User: My starting design is an 84-residue minibinder against the eIF-4F 25 kDa subunit from Ascaridoidea. How does it sit?

Target: MVQPPSSLNWGADYYMFKEGIKPMWEDDNNIKGGRWLIVIDRQRRAQSLDEYWLELLLAITGEQFEDYGDQICGAAVNVRQRGDKVISLWTRDSYRDEANLRIGQIMKVKLNIPDSEPILYEVHRVCAALLIFYC

Starting design: MSKKFSKEAKGMLYIQGLIAIQRMAAYPGPPKKDKNGKIISKHEYYMNKFKNRLIEIFGEKEYKKIVKKGEKMLNEILKEYKKR

Backbone model:
Amino acid sequence: MVQPPSSLNWGADYYMFKEGIKPMWEDDNNIKGGRWLIVIDRQRRAQSLDEYWLELLLAITGEQFEDYGDQICGAAVNVRQRGDKVISLWTRDSYRDEANLRIGQIMKVKLNIPDSEPILYEVHRVCAALLIFYC
Amino acid sequence: MSKKFSKEAKGMLYIQGLIAIQRMAAYPGPPKKDKNGKIISKHEYYMNKFKNRLIEIFGEKEYKKIVKKGEKMLNEILKEYKKR
Repeated sequence: MVQPPSSLNWGADYYMFKEGIKPMWEDDNNIKGGRWLIVIDRQRRAQSLDEYWLELLLAITGEQFEDYGDQICGAAVNVRQRGDKVISLWTRDSYRDEANLRIGQIMKVKLNIPDSEPILYEVHRVCAALLIFYC
Repeated sequence: MSKKFSKEAKGMLYIQGLIAIQRMAAYPGPPKKDKNGKIISKHEYYMNKFKNRLIEIFGEKEYKKIVKKGEKMLNEILKEYKKR
């Protein structure tokens, strides 16, 4: 069952993934992938969170990623301890640079993210290794 | 076989939309207007916007199915809470 962001704002995750894909980087469909992410400042951009999340859900369920739809795994909202929220779009194959770049460009357009606001791509396995090694 | 978002995911999209609309309607800001310039509630403004986006992306027939599925799922969720 997918839970809404407003009910999960106390550090719980929210997600929507394709049928058969677990919302965990370790899933066979995610393990070689990564995610486009945007950090939402909790104080200045609460309305942006709701708008961005809704537009992202519309885009992924509405198959708005051109020929790269098979690369889409799902989307998630996470809450950092510093109170910021992270909206992310998960992709299957992190090594597919052309596909991932286009997916990120479409994400910015569909969510109306200003050009001045960067989005970041993280490779799941690399990010996990850094946390394990330095934690 | 490529994986797909389920009908349940689309129903949850609708539920998420209702929740987001409730929150956005509570944000401070200037009055909202419909396309004719008539002042309308923030809730009606965001609800209309969401409906129009669903129809634009999915078409009218699929939009109606999404709403029907989402309402059914919401009712099931509410029934579970009443048992507690």

Model: The binder's opening loop lays Phe5 against target residues including Met16, Phe17 and Ile60. Its first two helices cover a helical stretch of the target, with Leu13, Phe50, Leu54 and Ile57 on a hydrophobic patch formed by target Leu54, Leu57 and Leu58. Binder Arg23 and Arg53 form salt bridges with target Asp50 and Glu55, respectively. All structures and outcomes here are predicted rather than measured.

User: What does tyrosine in place of Ile57 do?

Model: This variant is superior by the score and becomes the baseline. On the binder's second helix, isoleucine rests against target Leu58 and Gly62. Tyrosine keeps the Leu58 contact and reaches target Ala59 and Gln64, while binder Phe50 and Arg53 also settle onto Leu58. The broad ring probably covers this surface more fully.

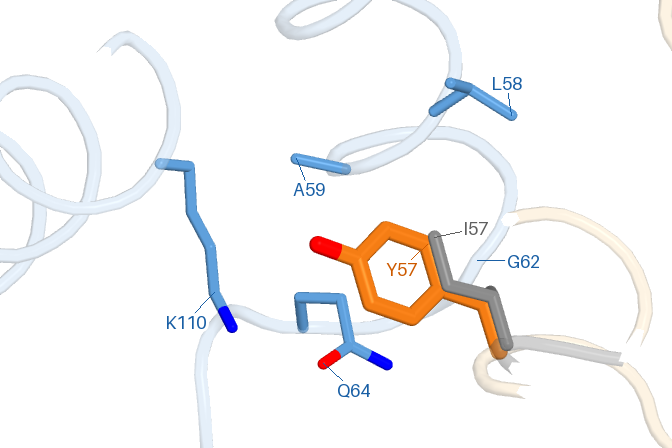
Tyrosine in place of Ile57 near target Leu58, Ala59 and Gln64, with the old side chain gray, the new one orange and target residues blue. In every panel, a dashed line is a polar contact in that particular model; the text counts only contacts that most of the models share.

User: And leucine in place of Lys69?

Model: The score is about level, so the baseline stands. Neither side chain at this third-helix position has a lasting contact with the target, which may be why removing the charge matters little.

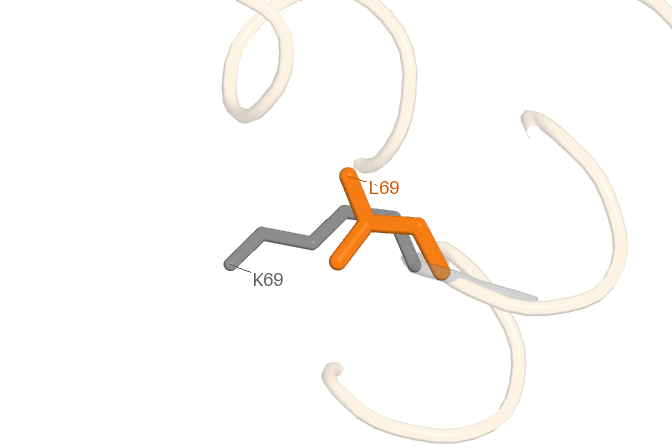
Leucine in place of Lys69, with no target residue near enough to draw.

User: What about arginine in place of Lys4?

Model: It scores much the same and is not kept. This loop residue hydrogen-bonds to target Glu19 backbone to backbone, a link that either amino acid can supply.

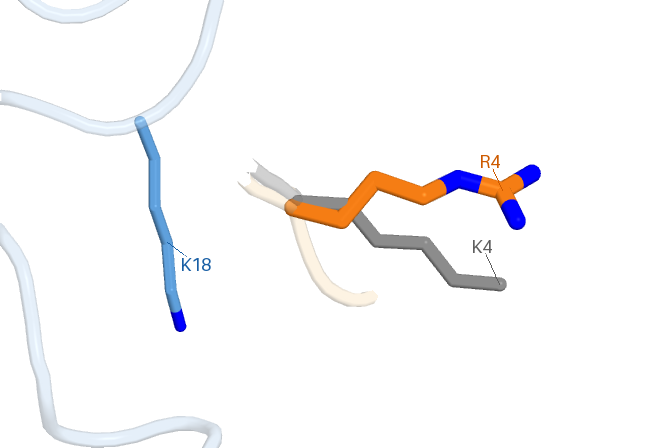
Arginine in place of Lys4, beside target Lys18.

User: How does leucine in place of Met12 fare?

Model: It roughly ties with the baseline, which stays. Methionine on the first helix lies against target Met16, whereas leucine only grazes it, suggesting that this contact contributes little.

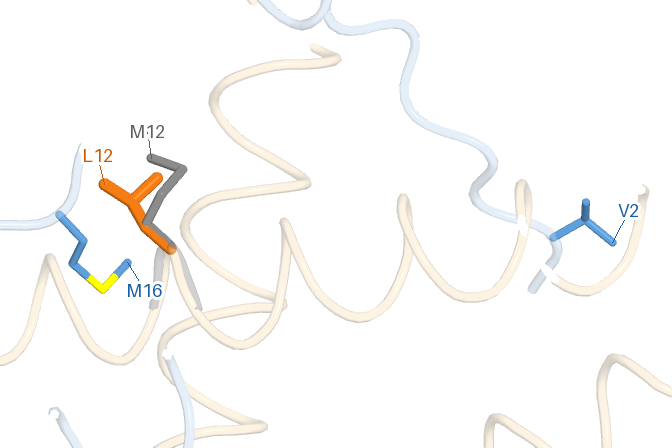
Leucine in place of Met12, with target Val2 and Met16.

User: Suppose there is methionine in place of Gln16 and serine in place of Phe50?

Model: By the score, the pair is inferior and is dropped. Methionine preserves glutamine's contact with target Leu57. Phenylalanine, however, covers target Leu54 and Leu58, and the small, polar serine scarcely reaches the former. Lost hydrophobic packing is a likely cause, though the mutations are not tested apart.

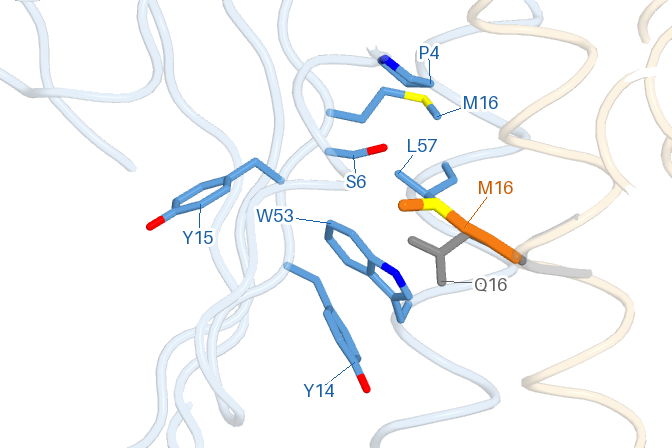
Methionine in place of Gln16, near target Met16, Trp53 and Leu57.

User: What about asparagine in place of Lys4 with alanine in place of Arg53?

Model: That variant is far inferior by the score. Asparagine retains the backbone bond to target Glu19. Alanine still touches target Leu58 but cannot form arginine's salt bridge with target Glu55, and the binder shifts position. The missing charge pair is a plausible explanation, without ruling out the loop mutation.

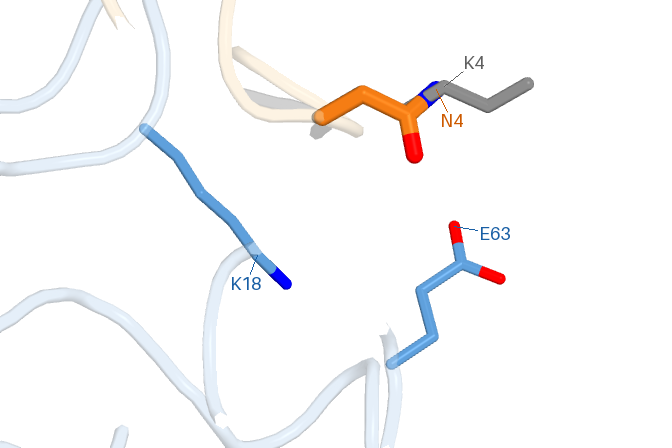
Asparagine in place of Lys4, with target Lys18 and Glu63.

User: And methionine in place of Ile19, plus serine in place of Tyr57?

Model: The score rates this far inferior as well. Ile19 on the first helix meets target Val2, Gln3 and Pro4, while methionine finds no stable partner. Serine only brushes target Leu58 and Gly62, giving up the ring's packing. Either loss could matter, and the baseline is unchanged.

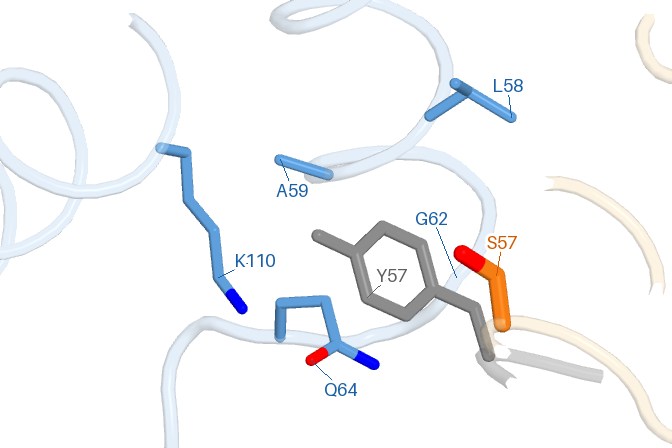
Serine in place of Tyr57, near target Leu58, Gly62 and Gln64.

User: What happens with leucine in place of Ala20 and lysine in place of Asn75?

Model: Together they are superior by the score, and both enter the baseline. Alanine on the first helix hardly reaches target Asp50 and Leu54, but the longer leucine packs against both. Position 75, on the third helix, has no persistent target contact either way. Filling space at position 20 therefore seems the likelier reason, though no variant isolates it.

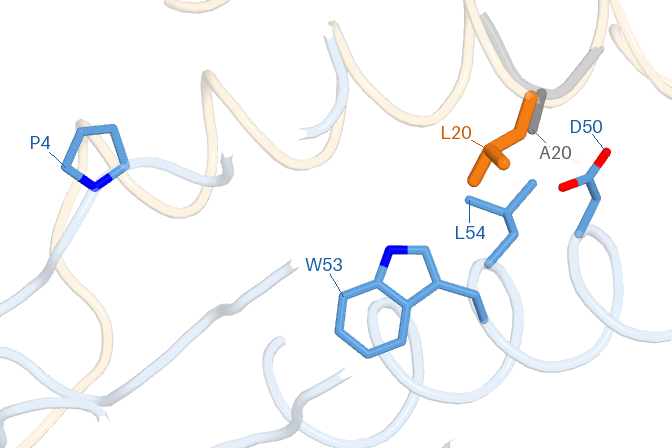
Leucine in place of Ala20, with target Asp50, Trp53 and Leu54.

User: How about lysine in place of Tyr27?

Model: There is no real change in the score, so tyrosine stays. In this loop, tyrosine leans on target Ala46 and Gln47. Lysine keeps the latter contact and adds a salt bridge to target Asp50, while binder Tyr46 loses its hydrogen bond to target Gln47. The gains and losses may cancel.

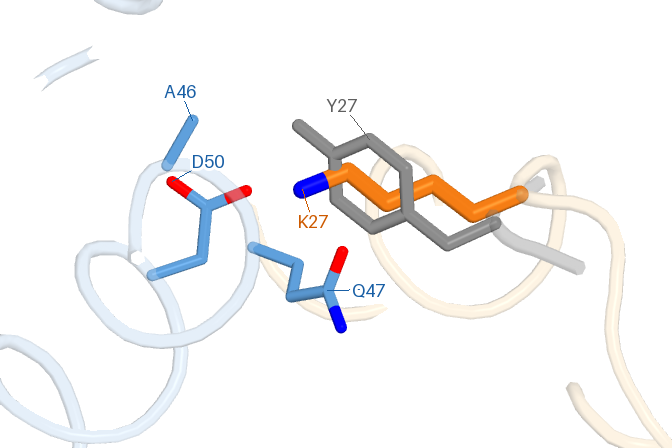
Lysine in place of Tyr27, beside target Ala46, Gln47 and Asp50.

User: What does arginine in place of Leu13 do?

Model: It is inferior by the score. Leucine on the first helix sits against target Leu57 and Leu58, whereas arginine meets target Met16, Leu57 and Thr61. The binder moves, losing the bond from Lys4 to target Glu19 and the contact of Phe5 with target Phe17. A long, charged side chain seems a poor match for this greasy patch.

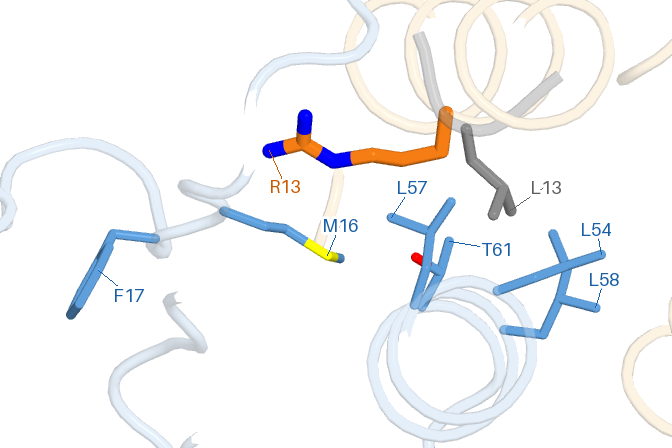
Arginine in place of Leu13, among target Met16, Leu57, Leu58 and Thr61.

User: And leucine in place of Ser6 with lysine in place of Arg23?

Model: This combination comes out far inferior by the score. Lysine preserves the salt bridge to target Asp50 and adds a hydrogen bond to target Tyr14. Serine lightly touches target Glu19, but leucine packs against target Glu63, and binder Lys3 loses its contacts with target Lys18, Ile21 and Asn29. Disturbance of the opening loop may be responsible.

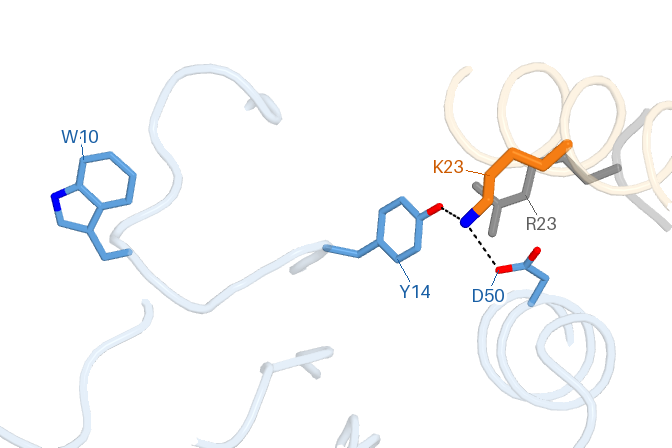
Lysine in place of Arg23, with target Trp10, Tyr14 and Asp50.

User: What of isoleucine in place of Ser6 and glutamine in place of Leu13?

Model: By the score, it too is far inferior. Isoleucine lies against target Thr61 and Glu63, and binder Lys3 again loses the same partners. Glutamine hydrogen-bonds to target Thr61 but gives up target Leu57, while binder Glu8 ends up near the like-charged target Glu19. Bulk at position 6 is again suspect, although a polar residue at 13 could also contribute.

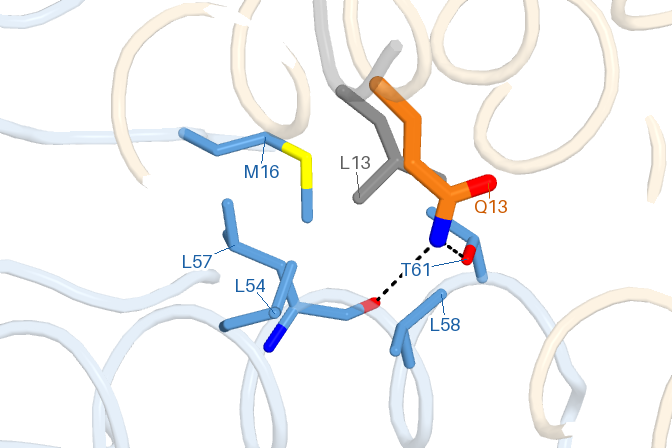
Glutamine in place of Leu13, near target Leu57, Leu58 and Thr61.

User: How do methionine in place of Tyr46 and glutamine in place of Tyr57 fare?

Model: They leave the design far inferior by the score. On the second helix, methionine forfeits tyrosine's hydrogen bond to target Gln47. Glutamine bonds to the backbone of target Leu58 and touches target Gly62, but the ring's packing is gone. The new hydrogen bond apparently cannot offset the combined losses.

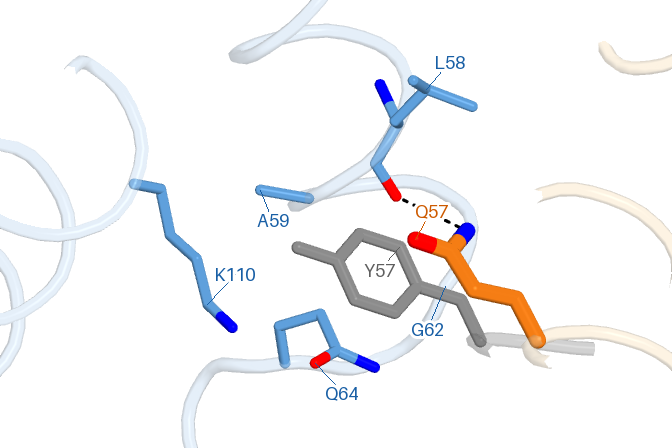
Glutamine in place of Tyr57, with target Leu58, Ala59, Gly62 and Gln64.

User: What about asparagine in place of Gln16 and phenylalanine in place of Ile21?

Model: The result is far inferior by the score. Like glutamine, asparagine hydrogen-bonds to target Trp53 and touches target Leu57. Phenylalanine presses on target Leu54, which isoleucine only skims. However, binder Met24 loses target Asp50 and Glu51, and binder Tyr27 loses target Ala46. The added bulk may unsettle that end of the first helix, but the contacts do not establish the cause.

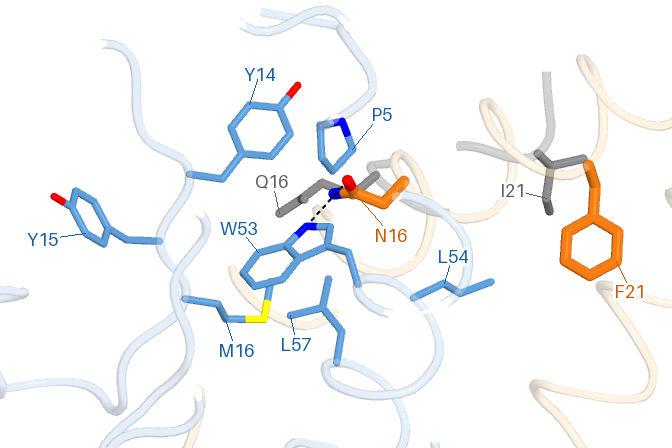
Asparagine in place of Gln16 and phenylalanine in place of Ile21, near target Trp53, Leu54 and Leu57.

User: And leucine in place of Lys3 with glutamine in place of Tyr57?

Model: The score makes this variant far inferior. Leucine keeps target Lys18 and Ile21 and adds a backbone hydrogen bond to the former, but loses target Asn29. Glutamine bonds to target Leu58's backbone and still meets target Gln64, yet misses target Ala59, while binder Phe50 comes off Leu58. Both variants with Gln57 fare poorly, hinting that the ring matters, though each carries another mutation.

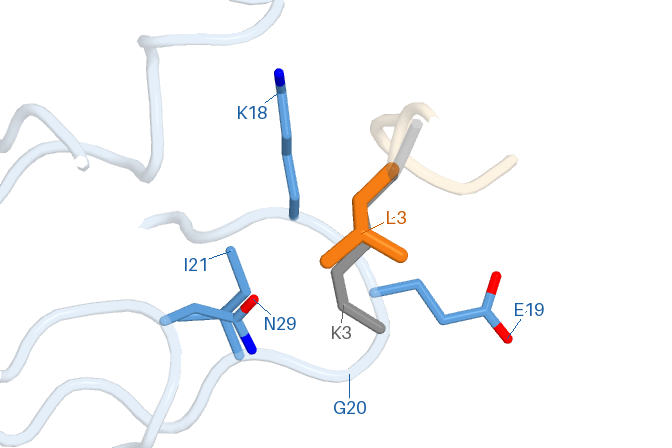
Leucine in place of Lys3, beside target Lys18, Ile21 and Asn29.

User: What happens with arginine in place of Gln16 and histidine in place of Tyr27?

Model: This pair is superior by the score and joins the baseline. Glutamine's contacts with target Trp53 and Leu57 give way to a different set: arginine forms a salt bridge with target Asp13, hydrogen-bonds to the backbones of target Ala12 and Tyr15, and lies along target Met16. Binder Ile77 also reaches target Leu8. Histidine preserves the packing on target Ala46 and Gln47, so arginine's charge and multiple hydrogen-bond donors probably explain more, though it is not tested alone.

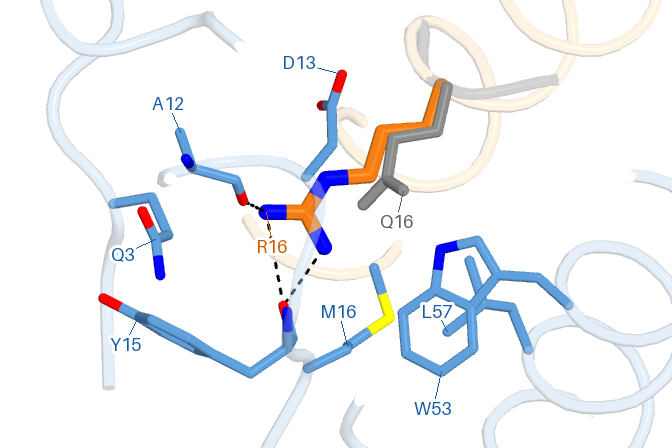
Arginine in place of Gln16, with target Ala12, Asp13, Tyr15 and Met16.

User: Suppose there is glutamine in place of Arg16 and isoleucine in place of Tyr57?

Model: Restoring these starting residues is far inferior by the score. Glutamine returns to target Trp53 and Leu57, surrendering the salt bridge and backbone bonds. Isoleucine loses target Ala59, and binder Phe50 and Arg53 leave target Leu58. This fits the earlier gains without showing how the cost divides.

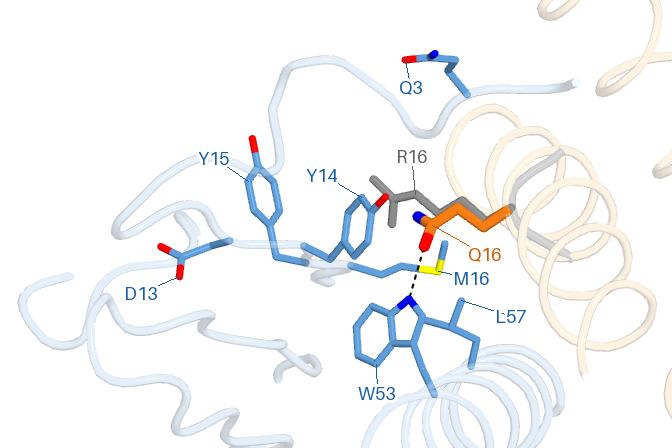
Glutamine in place of Arg16, near target Asp13, Trp53 and Leu57.

User: How about tryptophan in place of Tyr46?

Model: It is on a par with the baseline, which keeps tyrosine. A hydrogen bond to target Gln47 is exchanged for packing against target Glu51, apparently an even trade.

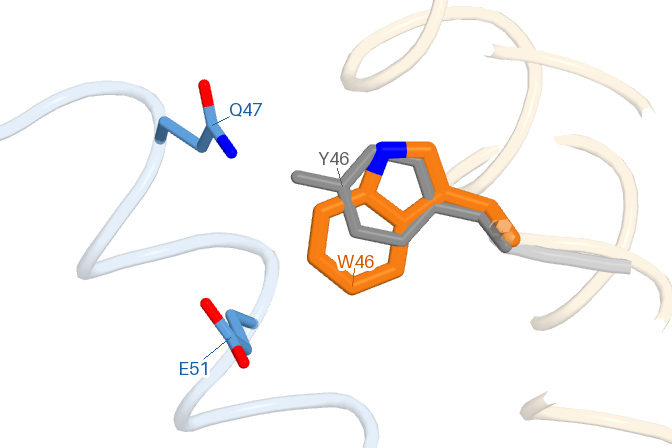
Tryptophan in place of Tyr46, with target Gln47 and Glu51.

User: And tyrosine in place of both Phe5 and Arg23?

Model: That is far inferior by the score. Tyr5 keeps phenylalanine's partners, although its hydroxyl may be unwelcome in a largely hydrophobic site. Tyr23 only grazes target Leu8 and Asp50, and the salt bridge disappears. That is the more visible loss, but either mutation could contribute.

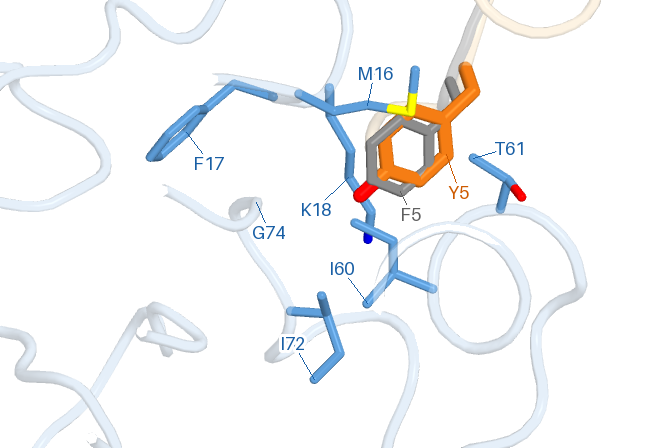
Tyrosine in place of Phe5, among target Met16, Phe17, Ile60 and Thr61.

User: Which design is best overall?

Model: It carries Arg16, Leu20, His27, Tyr57 and Lys75. It is far superior to the start by the score, and its interface is predicted with confidence.

Final design: MSKKFSKEAKGMLYIRGLILIQRMAAHPGPPKKDKNGKIISKHEYYMNKFKNRLIEYFGEKEYKKIVKKGEKMLKEILKEYKKR

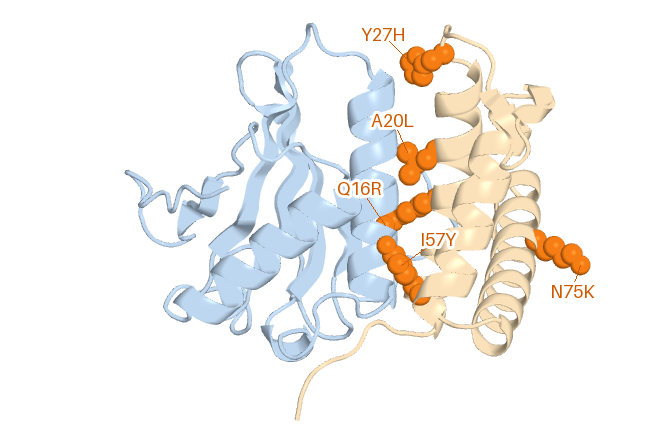
The whole final complex, with the target pale blue, the binder pale orange and side chains that differ from the start as orange spheres.

User: What does this target want from a binder?

Model: The predictions favor broad hydrophobic cover over target Leu54, Leu57 and Leu58, supplied by leucines at binder positions 13, 20 and 54 and aromatic rings at 50 and 57. Of the retained mutations, only Tyr57 shows its benefit in isolation. Around that patch, they favor arginines at binder positions 16, 23 and 53, paired with target Asp13, Asp50 and Glu55. In the opening loop, they favor keeping Lys3 and Phe5 seated, the backbone bond at position 4 intact and a small residue at 6.

Binder positions 12, 27, 46 and 69 tolerate the single mutations tried. The predictions argue against arginine at 13 and, less certainly because the evidence comes from paired mutations, against bulk at 6 or 21, polar replacements for the rings at 50 and 57, and removal of the salt bridges.